The target is the tail completion protein gp17 from Alphaproteobacteria.

Target sequence: MNSEQGAAGALVSALVTVLREVAGLSQVSDGIPLQAGDAAAVIEAGPETDWGFKGGEGAEVRVAILVTCGGETPARARLLVERTRAAVATIGPDLAGWTLVGLTMLRSRVVREAGPKWIAVVEYRARMMRATVLG

Starting binder sequence: SRLAELALKVARNAGNPKRLRRAAKPLRRYLRENSYPVDYNEEEEEEEEEEEDDDGFSPSSGLFVPFVLALYFARLLEAQQQ

Here is the predicted structure of the unmutated complex.
Amino acid sequence: MNSEQGAAGALVSALVTVLREVAGLSQVSDGIPLQAGDAAAVIEAGPETDWGFKGGEGAEVRVAILVTCGGETPARARLLVERTRAAVATIGPDLAGWTLVGLTMLRSRVVREAGPKWIAVVEYRARMMRATVLG
Amino acid sequence: SRLAELALKVARNAGNPKRLRRAAKPLRRYLRENSYPVDYNEEEEEEEEEEEDDDGFSPSSGLFVPFVLALYFARLLEAQQQ
């Protein structure tokens, strides 16, 4: 892993890795894909902002995970959200050049899109500090 | 769908921060009123009713989800148009 990554890139890479292990998700993508499967997770990171104090480089990143699936009720979407949150809780603290200092779920919502399709939006705030690179 | 219509309106206004904020309000209201039970960590709630006099801008925390949904539905629309 010799690429220079910003905090958002490192975070998204880690999220992709753990979300691909979630039972019931058939597709996990960094960003919005051209085609989404029945039970898919899409990760979209927002802009980085400065965070922290002197002595280190810190970033705060807002990230959203969209979980889409079919069903007659929101039950399947809720289940996938719970599994997604459990997987997200396992990432870190080392994220390829960054240390994950905090990862807070700000809110999650499940809403019907059209017909028997559902979208869940799970929003997180990550606080990260750049690890020292010696070399 | 109504969600998609609101999200696409946000997408059409993504180039102007003030118009983006205005387009996002109906979408945020729709989500609040039409979401099924949710979990959240509300440390505060931004009820930005006054949108004026802002030369310098702090990023509004209320715009992120509308923007993500705008990207999502704009991409789906492109895929449907062959």
């Amino acid at each position: 892993m010799n690429s220079e990554q910003g905090a958002a890139g490192a975070l998204v890479s880690a999220l992709v890795t753990v979300l691909r292990e979630v039972a019931g998700l058939s597709q996990v993508s960094d960003g919005i894909p051209l085609q989404a499967g029945d039970a898919a997770a899409v990760i979209e990171a927002g802009p980085e902002t400065d965070w922290g104090f002197k002595g280190g480089e810190g970033a705060e990143v807002r990230v959203a995970i969209l979980v889409t699936c079919g069903g007659e009720t929101p039950a399947r979407a809720r289940l996938l959200v719970e599994r997604t949150r459990a997987a997200v809780a396992t990432i870190g603290p080392d994220l390829a050049g960054w240390t994950l200092v905090g990862l807070t779920m700000l809110r999650s919502r499940v809403v019907r899109e059209a017909g028997p399709k559902w979208i869940a939006v799970v929003e997180y705030r990550a606080r990260m500090m750049r690890a020292t690179v010696l070399g | 769908s109504r969600l998609a219509e609101l999200a696409l309106k946000v997408a059409r206004n993504a180039g102007n921060p003030k118009r983006l904020r205005r387009a996002a309000k109906p979408l945020r209201r729709y989500l609040r009123e039409n979401s099924y039970p949710v979990d959240y960590n509300e440390e505060e709630e931004e009820e930005e009713e006054e949108e004026e006099d802002d030369d310098g801008f702090s990023p509004s925390s209320g715009l992120f989800v509308p923007f993500v949904l705008a990207l999502y539905f704009a991409r789906l629309l492109e895929a449907q148009q062959q």

All structures and outcomes here are computed predictions, not laboratory measurements.

## Variant 1: V38→L and L76→R

With V38→L and L76→R, predicted affinity rises above that of the starting design. In the binder's strand, V38 lies against target S108 and R109. The longer leucine reaches R78, V81, S108 and V110 and forms a backbone hydrogen bond with S108. R76, in binder helix 4, only grazes the target, so fuller nonpolar packing at 38 is the likelier cause. This variant becomes the parent.

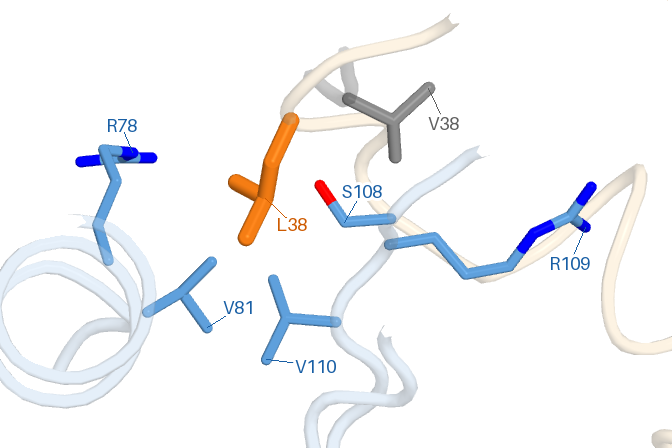
V38→L near target R78, V81 and S108–V110, with the old side chain gray, the new one orange and target residues blue. Here and below, any dashes link polar atoms that lie close in one sampled model; a bond that most other predictions lack is treated as absent in the text.

## Variant 2: P37→V and V65→L

The expectation is that P37→V with V65→L leaves binding about unchanged. Strand position 37 makes only glancing contact with target S108 and R109 as either residue. In helix 4, leucine keeps the contact of V65 with target V121 and adds R109, with no evident net benefit. Neither edit is kept.

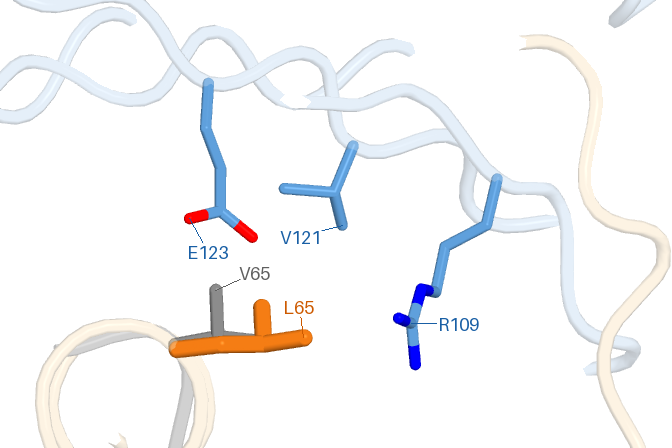
V65→L near target R109, V121 and E123.

## Variant 3: Y36→V and D39→Y

Under Y36→V and D39→Y, the interface is predicted to become stronger. Strand position 36 gives up contact with target W118 but keeps its backbone hydrogen bond to V110. Position 39 trades a salt bridge with target R85 for packing against R85, M105 and L106, and its backbone bonds to S108. An aromatic ring covering these long side chains may be worth more than the charge pair, although the edits are not tested separately. Both pass into the new parent.

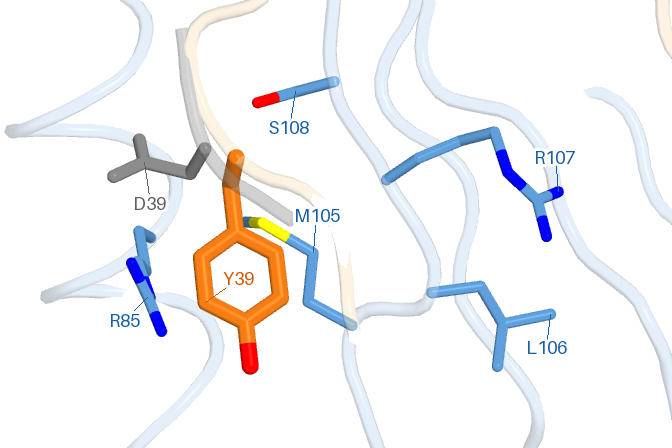
D39→Y near target R85 and M105–S108.

## Variant 4: Y40→F and Y72→D

The computed verdict on Y40→F with Y72→D is strongly detrimental. The variant has no reliable bound structure. In the parent, Y40 hardly meets the target, whereas Y72 in helix 4 rests on target I32, L66, T68 and I119. Placing a short, charged side chain on that largely hydrophobic patch is the more plausible problem. The parent stands.

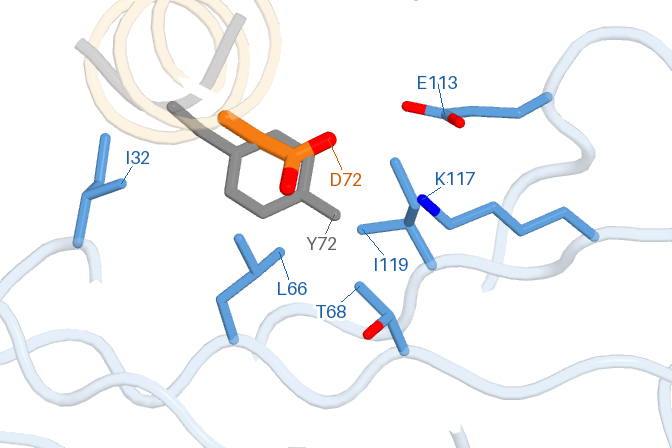
Y72→D near target I32, L66, T68 and I119.

## Variant 5: L31→E and V68→M

With L31→E and V68→M, predicted affinity falls far below the parent's. In helix 2, position 31 exchanges nonpolar contact with target V111 for a salt bridge with R109, while binder S35 loses its hydrogen bond to that arginine. In helix 4, M68 touches the same target residues as valine (E44, A64 and L66), but binder L71 loses contact with target E44. Lost hydrophobic contact or crowding by methionine could be responsible. Both edits are dropped.

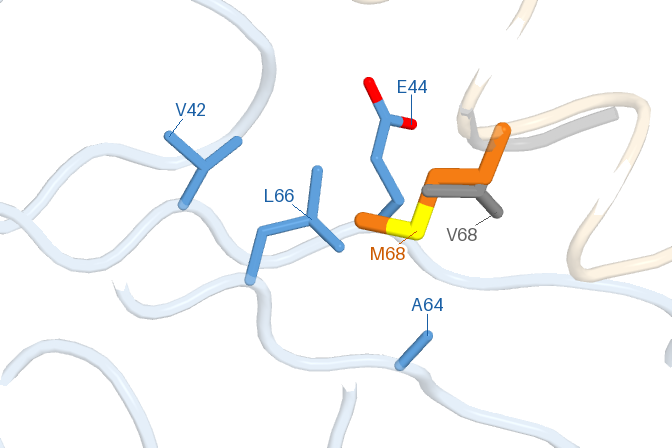
V68→M near target V42, E44, A64 and L66.

## Variant 6: Y39→N and E78→A

Y39→N with E78→A is expected to weaken binding. Asparagine only brushes target M105 and S108, losing the tyrosine's packing and the backbone bonds at this position. Binder N41 and E44 also release target L106, which suggests that this end of the strand loosens. In helix 4, alanine loses the contact of E78 with target L34. The parent is retained.

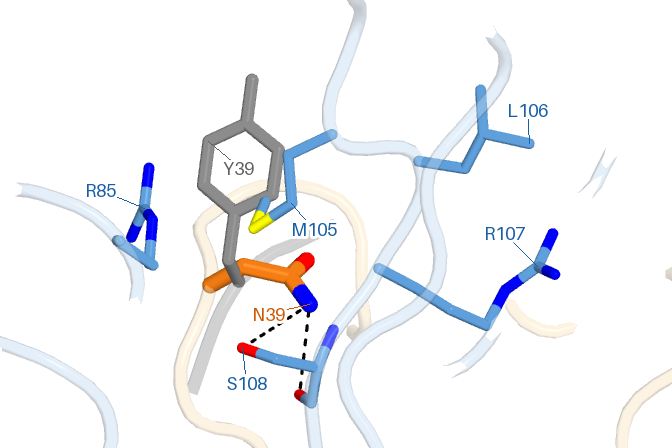
Y39→N near target R85 and M105–S108.

## Variant 7: S60→Y and F64→L

Under S60→Y and F64→L, the modelled interface becomes weaker. F64, in helix 4, spreads across target A45, G46, R62, V63, A64 and E123, and leucine no longer reaches A45 or G46. A flat ring probably covers these small residues better than a branched side chain does. Y60, in a binder loop, gains contact with target P47, apparently without compensating. Neither edit is carried forward.

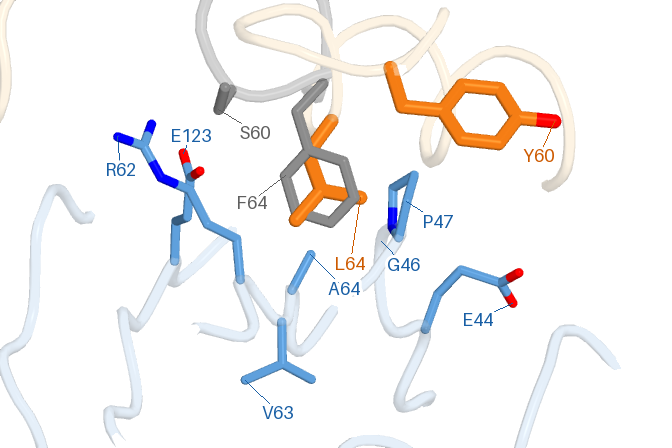
F64→L and S60→Y near target G46, P47, R62–A64 and E123.

## Variant 8: N34→G and E78→L

For N34→G with E78→L, the predicted effect is highly unfavorable. Position 34, in helix 2, has little target contact before or after, and L78 loses the glutamate's contact with target L34. Binder Y39, L71 and R76 also lose interactions. These changes do not readily explain so large a drop, though glycine may destabilize the helix. The parent is unchanged.

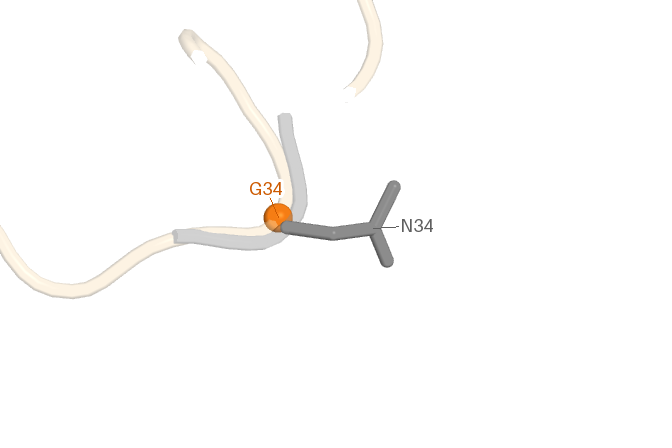
N34→G, with no target residue close enough to be drawn.

## Variant 9: N41→D and E44→P

The variant carrying N41→D and E44→P probably has lower affinity than the parent, by prediction. Binder N41, just past the strand, packs against target L106 and bonds to its backbone. Binder E44, in helix 3, touches L106 and forms a salt bridge with target R125. Neither replacement holds a steady contact, and Y39 loses its backbone pairing with target S108. Proline may distort the helix and unseat the adjoining strand. Both edits are discarded.

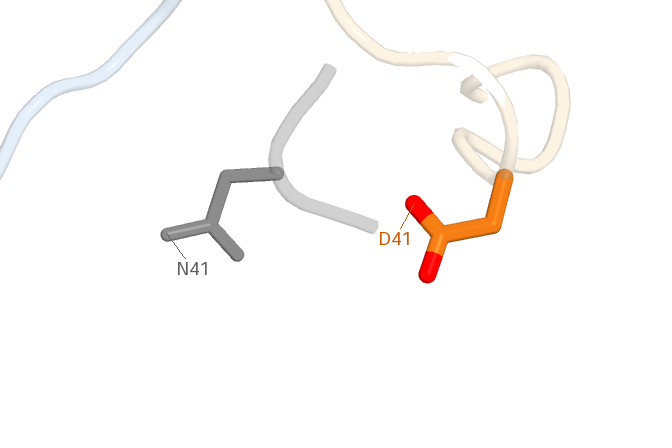
N41→D, with the old binder laid onto the new pose and no target residue close enough to be drawn.

## Variant 10: L3→T and R75→K

L3→T with R75→K is expected to weaken binding greatly. In helix 4, lysine still lies against target I32, P33 and L34 but lacks arginine's hydrogen bond to the I32 backbone. In helix 1, threonine loses the light contacts of L3, and binder S1 detaches from target E113 and A114. Arginine's longer reach may matter, but so may a shift in helix 1. The parent stays.

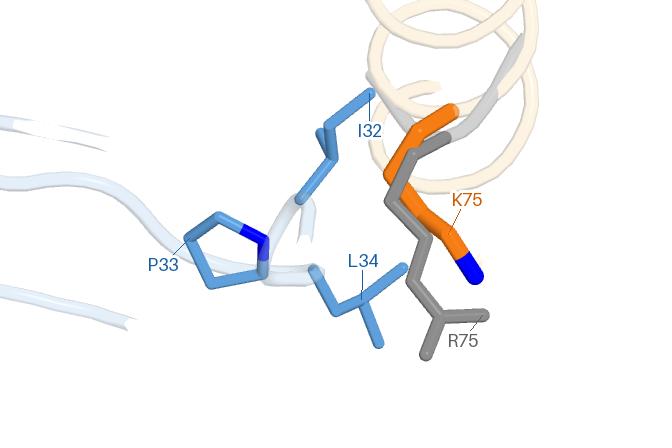
R75→K near target I32, P33 and L34.

## Variant 11: S60→D and F64→L

Under S60→D and F64→L, the interface is predicted to become weaker. As in variant 7, the new loop residue reaches target P47 while L64 loses target A45 and G46. The same result with two very different residues at 60 points toward F64→L, although both variants also remove the serine. Neither edit is kept.

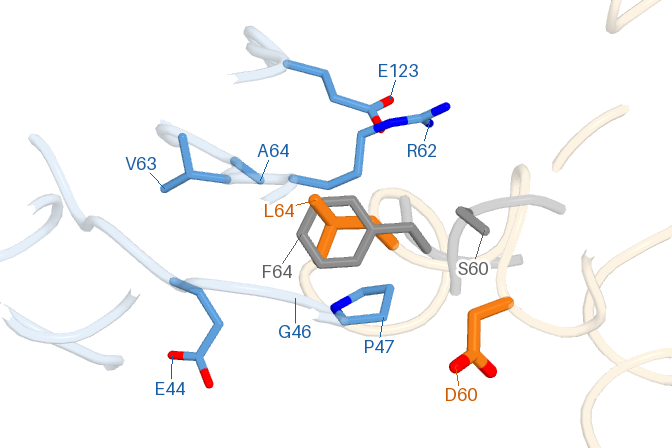
F64→L and S60→D near target G46, P47, R62–A64 and E123.

## Variant 12: L31→Q and P37→N

The computed verdict on L31→Q with P37→N is a large loss. No dependable pose emerges for comparison. In the parent, L31 lies against target V111, while P37 is marginal to the interface. Together with variant 5, this suggests that a polar residue suits position 31 poorly, though neither variant isolates it. The parent is retained.

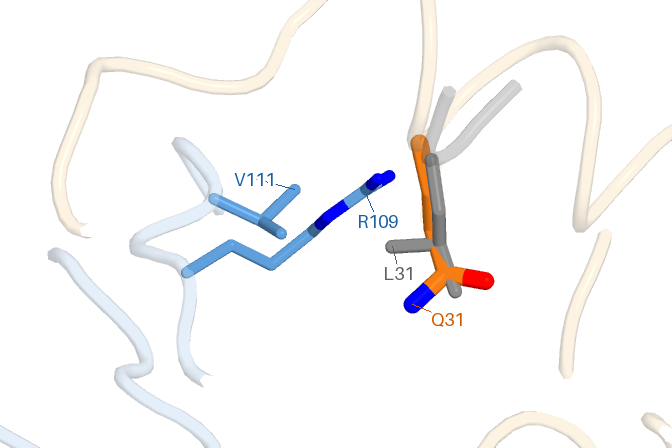
L31→Q near target R109 and V111.

## Variant 13: V36→E and E44→D

With V36→E and E44→D, predicted affinity stays roughly level with the parent's. E36 keeps the backbone bond to target V110 and adds packing and a salt bridge with target R78. The shorter D44 loses both target L106 and the salt bridge with R125. The gain and loss may cancel, or both may be small. The edits are not adopted.

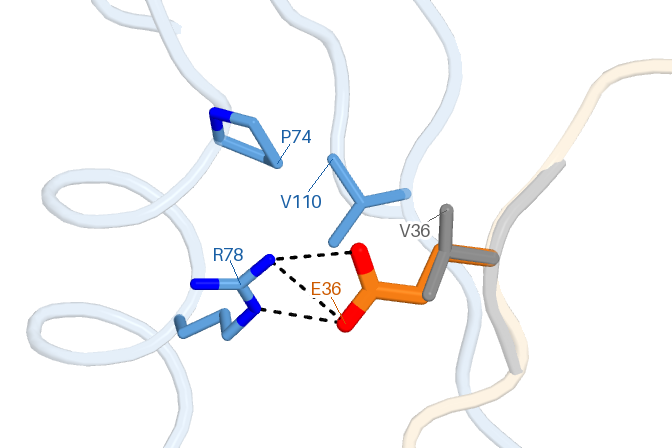
V36→E near target P74, R78 and V110.

## Variant 14: E44→L and P59→Q

The expectation is that E44→L with P59→Q sharply weakens binding. The variant cannot be placed on the target with confidence. Leucine cannot form the salt bridge with target R125, but variant 13 loses that bridge with no net penalty. P59 has no lasting target contact, though it may shape its loop. The contacts leave this result unexplained, and the parent stands.

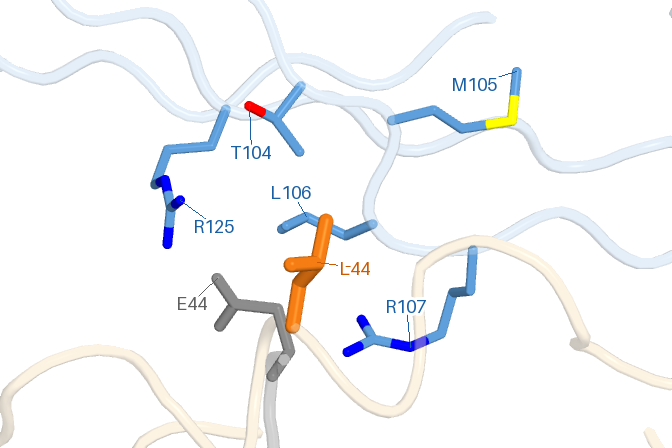
E44→L near target T104–R107 and R125, with the variant laid onto the parent's pose.

## Variant 15: V36→Y and R76→L

Under V36→Y and R76→L, the interface is predicted to become much weaker. Both edits restore starting residues, yet the bound pose is uncertain. In the parent, R76 donates hydrogen bonds to the backbone of target P33 and L34, which leucine cannot do. Tyrosine at 36 may also fit less well now that Y39 is present, but both explanations are tentative. The edits are dropped.

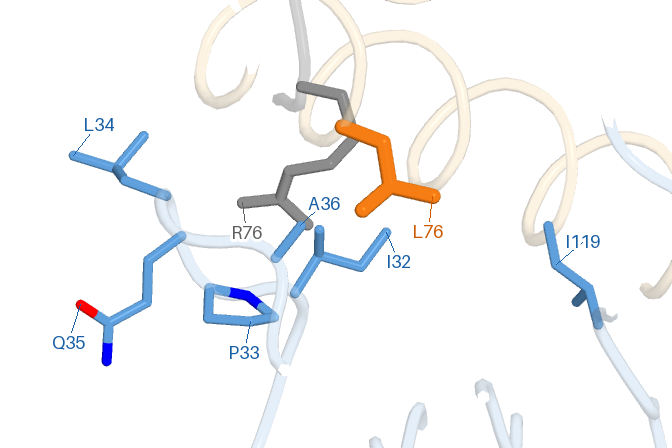
R76→L near target I32–A36 and I119.

## Variant 16: P37→V and Y40→Q

For P37→V with Y40→Q, the predicted effect is beneficial. Y40 only skims target L106 and R107, whereas the flexible, polar glutamine packs against R107 and hydrogen-bonds to it. V37 remains peripheral, as in variant 2. The new bond is thus the likelier source of the gain, although valine generally suits a strand better than proline. Both edits are kept.

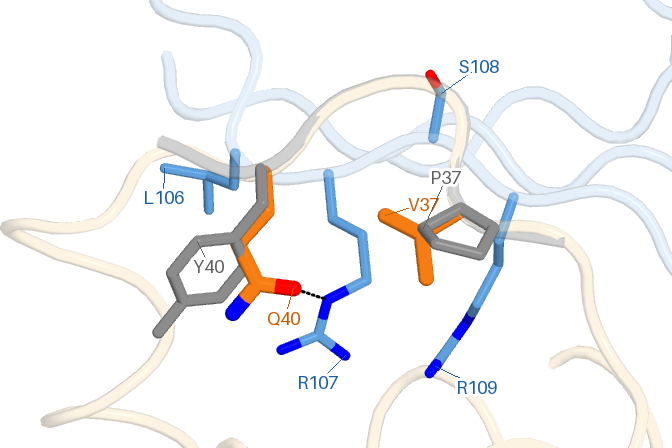
Y40→Q and P37→V near target L106–R109.

## The final design

Variant 16 is the best design overall and is predicted to bind far better than the start. It carries Y36→V, P37→V, V38→L, D39→Y, Y40→Q and L76→R.

Final binder sequence: SRLAELALKVARNAGNPKRLRRAAKPLRRYLRENSVVLYQNEEEEEEEEEEEDDDGFSPSSGLFVPFVLALYFARRLEAQQQ

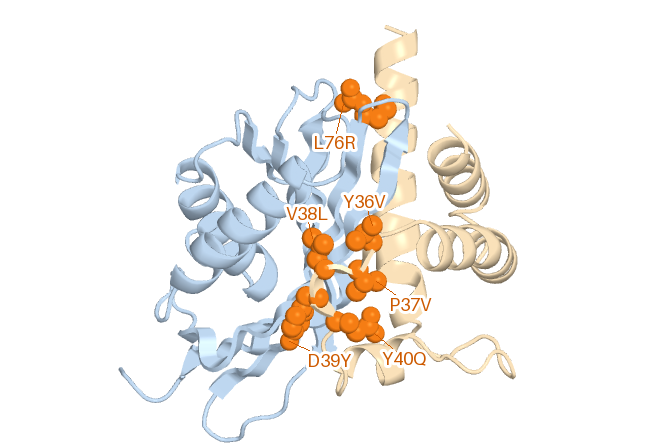
The final complex, with the target pale blue, the binder pale orange and side chains that differ from the start as orange spheres.

## What the predictions favor

Two binder segments carry most of the modelled interface. The first, residues 36–41, pairs through its backbone with target V110, S108 and L106. Here the predictions favor leucine at 38 against target R78, V81 and V110, tyrosine at 39 over R85, M105 and L106, and a hydrogen-bonding glutamine at 40 beside R107. On either side, they favor a hydrophobic residue at 31 against target V111, and retaining binder N41 and E44 near target L106 and R125.

The second segment is helix 4. It favors an aromatic ring at 64 over target A45 and G46, a compact valine at 68 against A64 and L66, and tyrosine at 72 on the patch formed by I32, L66 and I119. Arginines at 75 and 76 and glutamate at 78 suit the target's I32–L34 loop, although R76 loses a hydrogen bond there in the final design.

The predictions disfavor polar residues at 31, small polar or charged residues at 39 and 72, leucine at 64, and glycine or proline at helical positions 34 and 44. A new salt bridge does not by itself improve predicted binding. Because every variant combines two edits, each single-position preference remains an inference.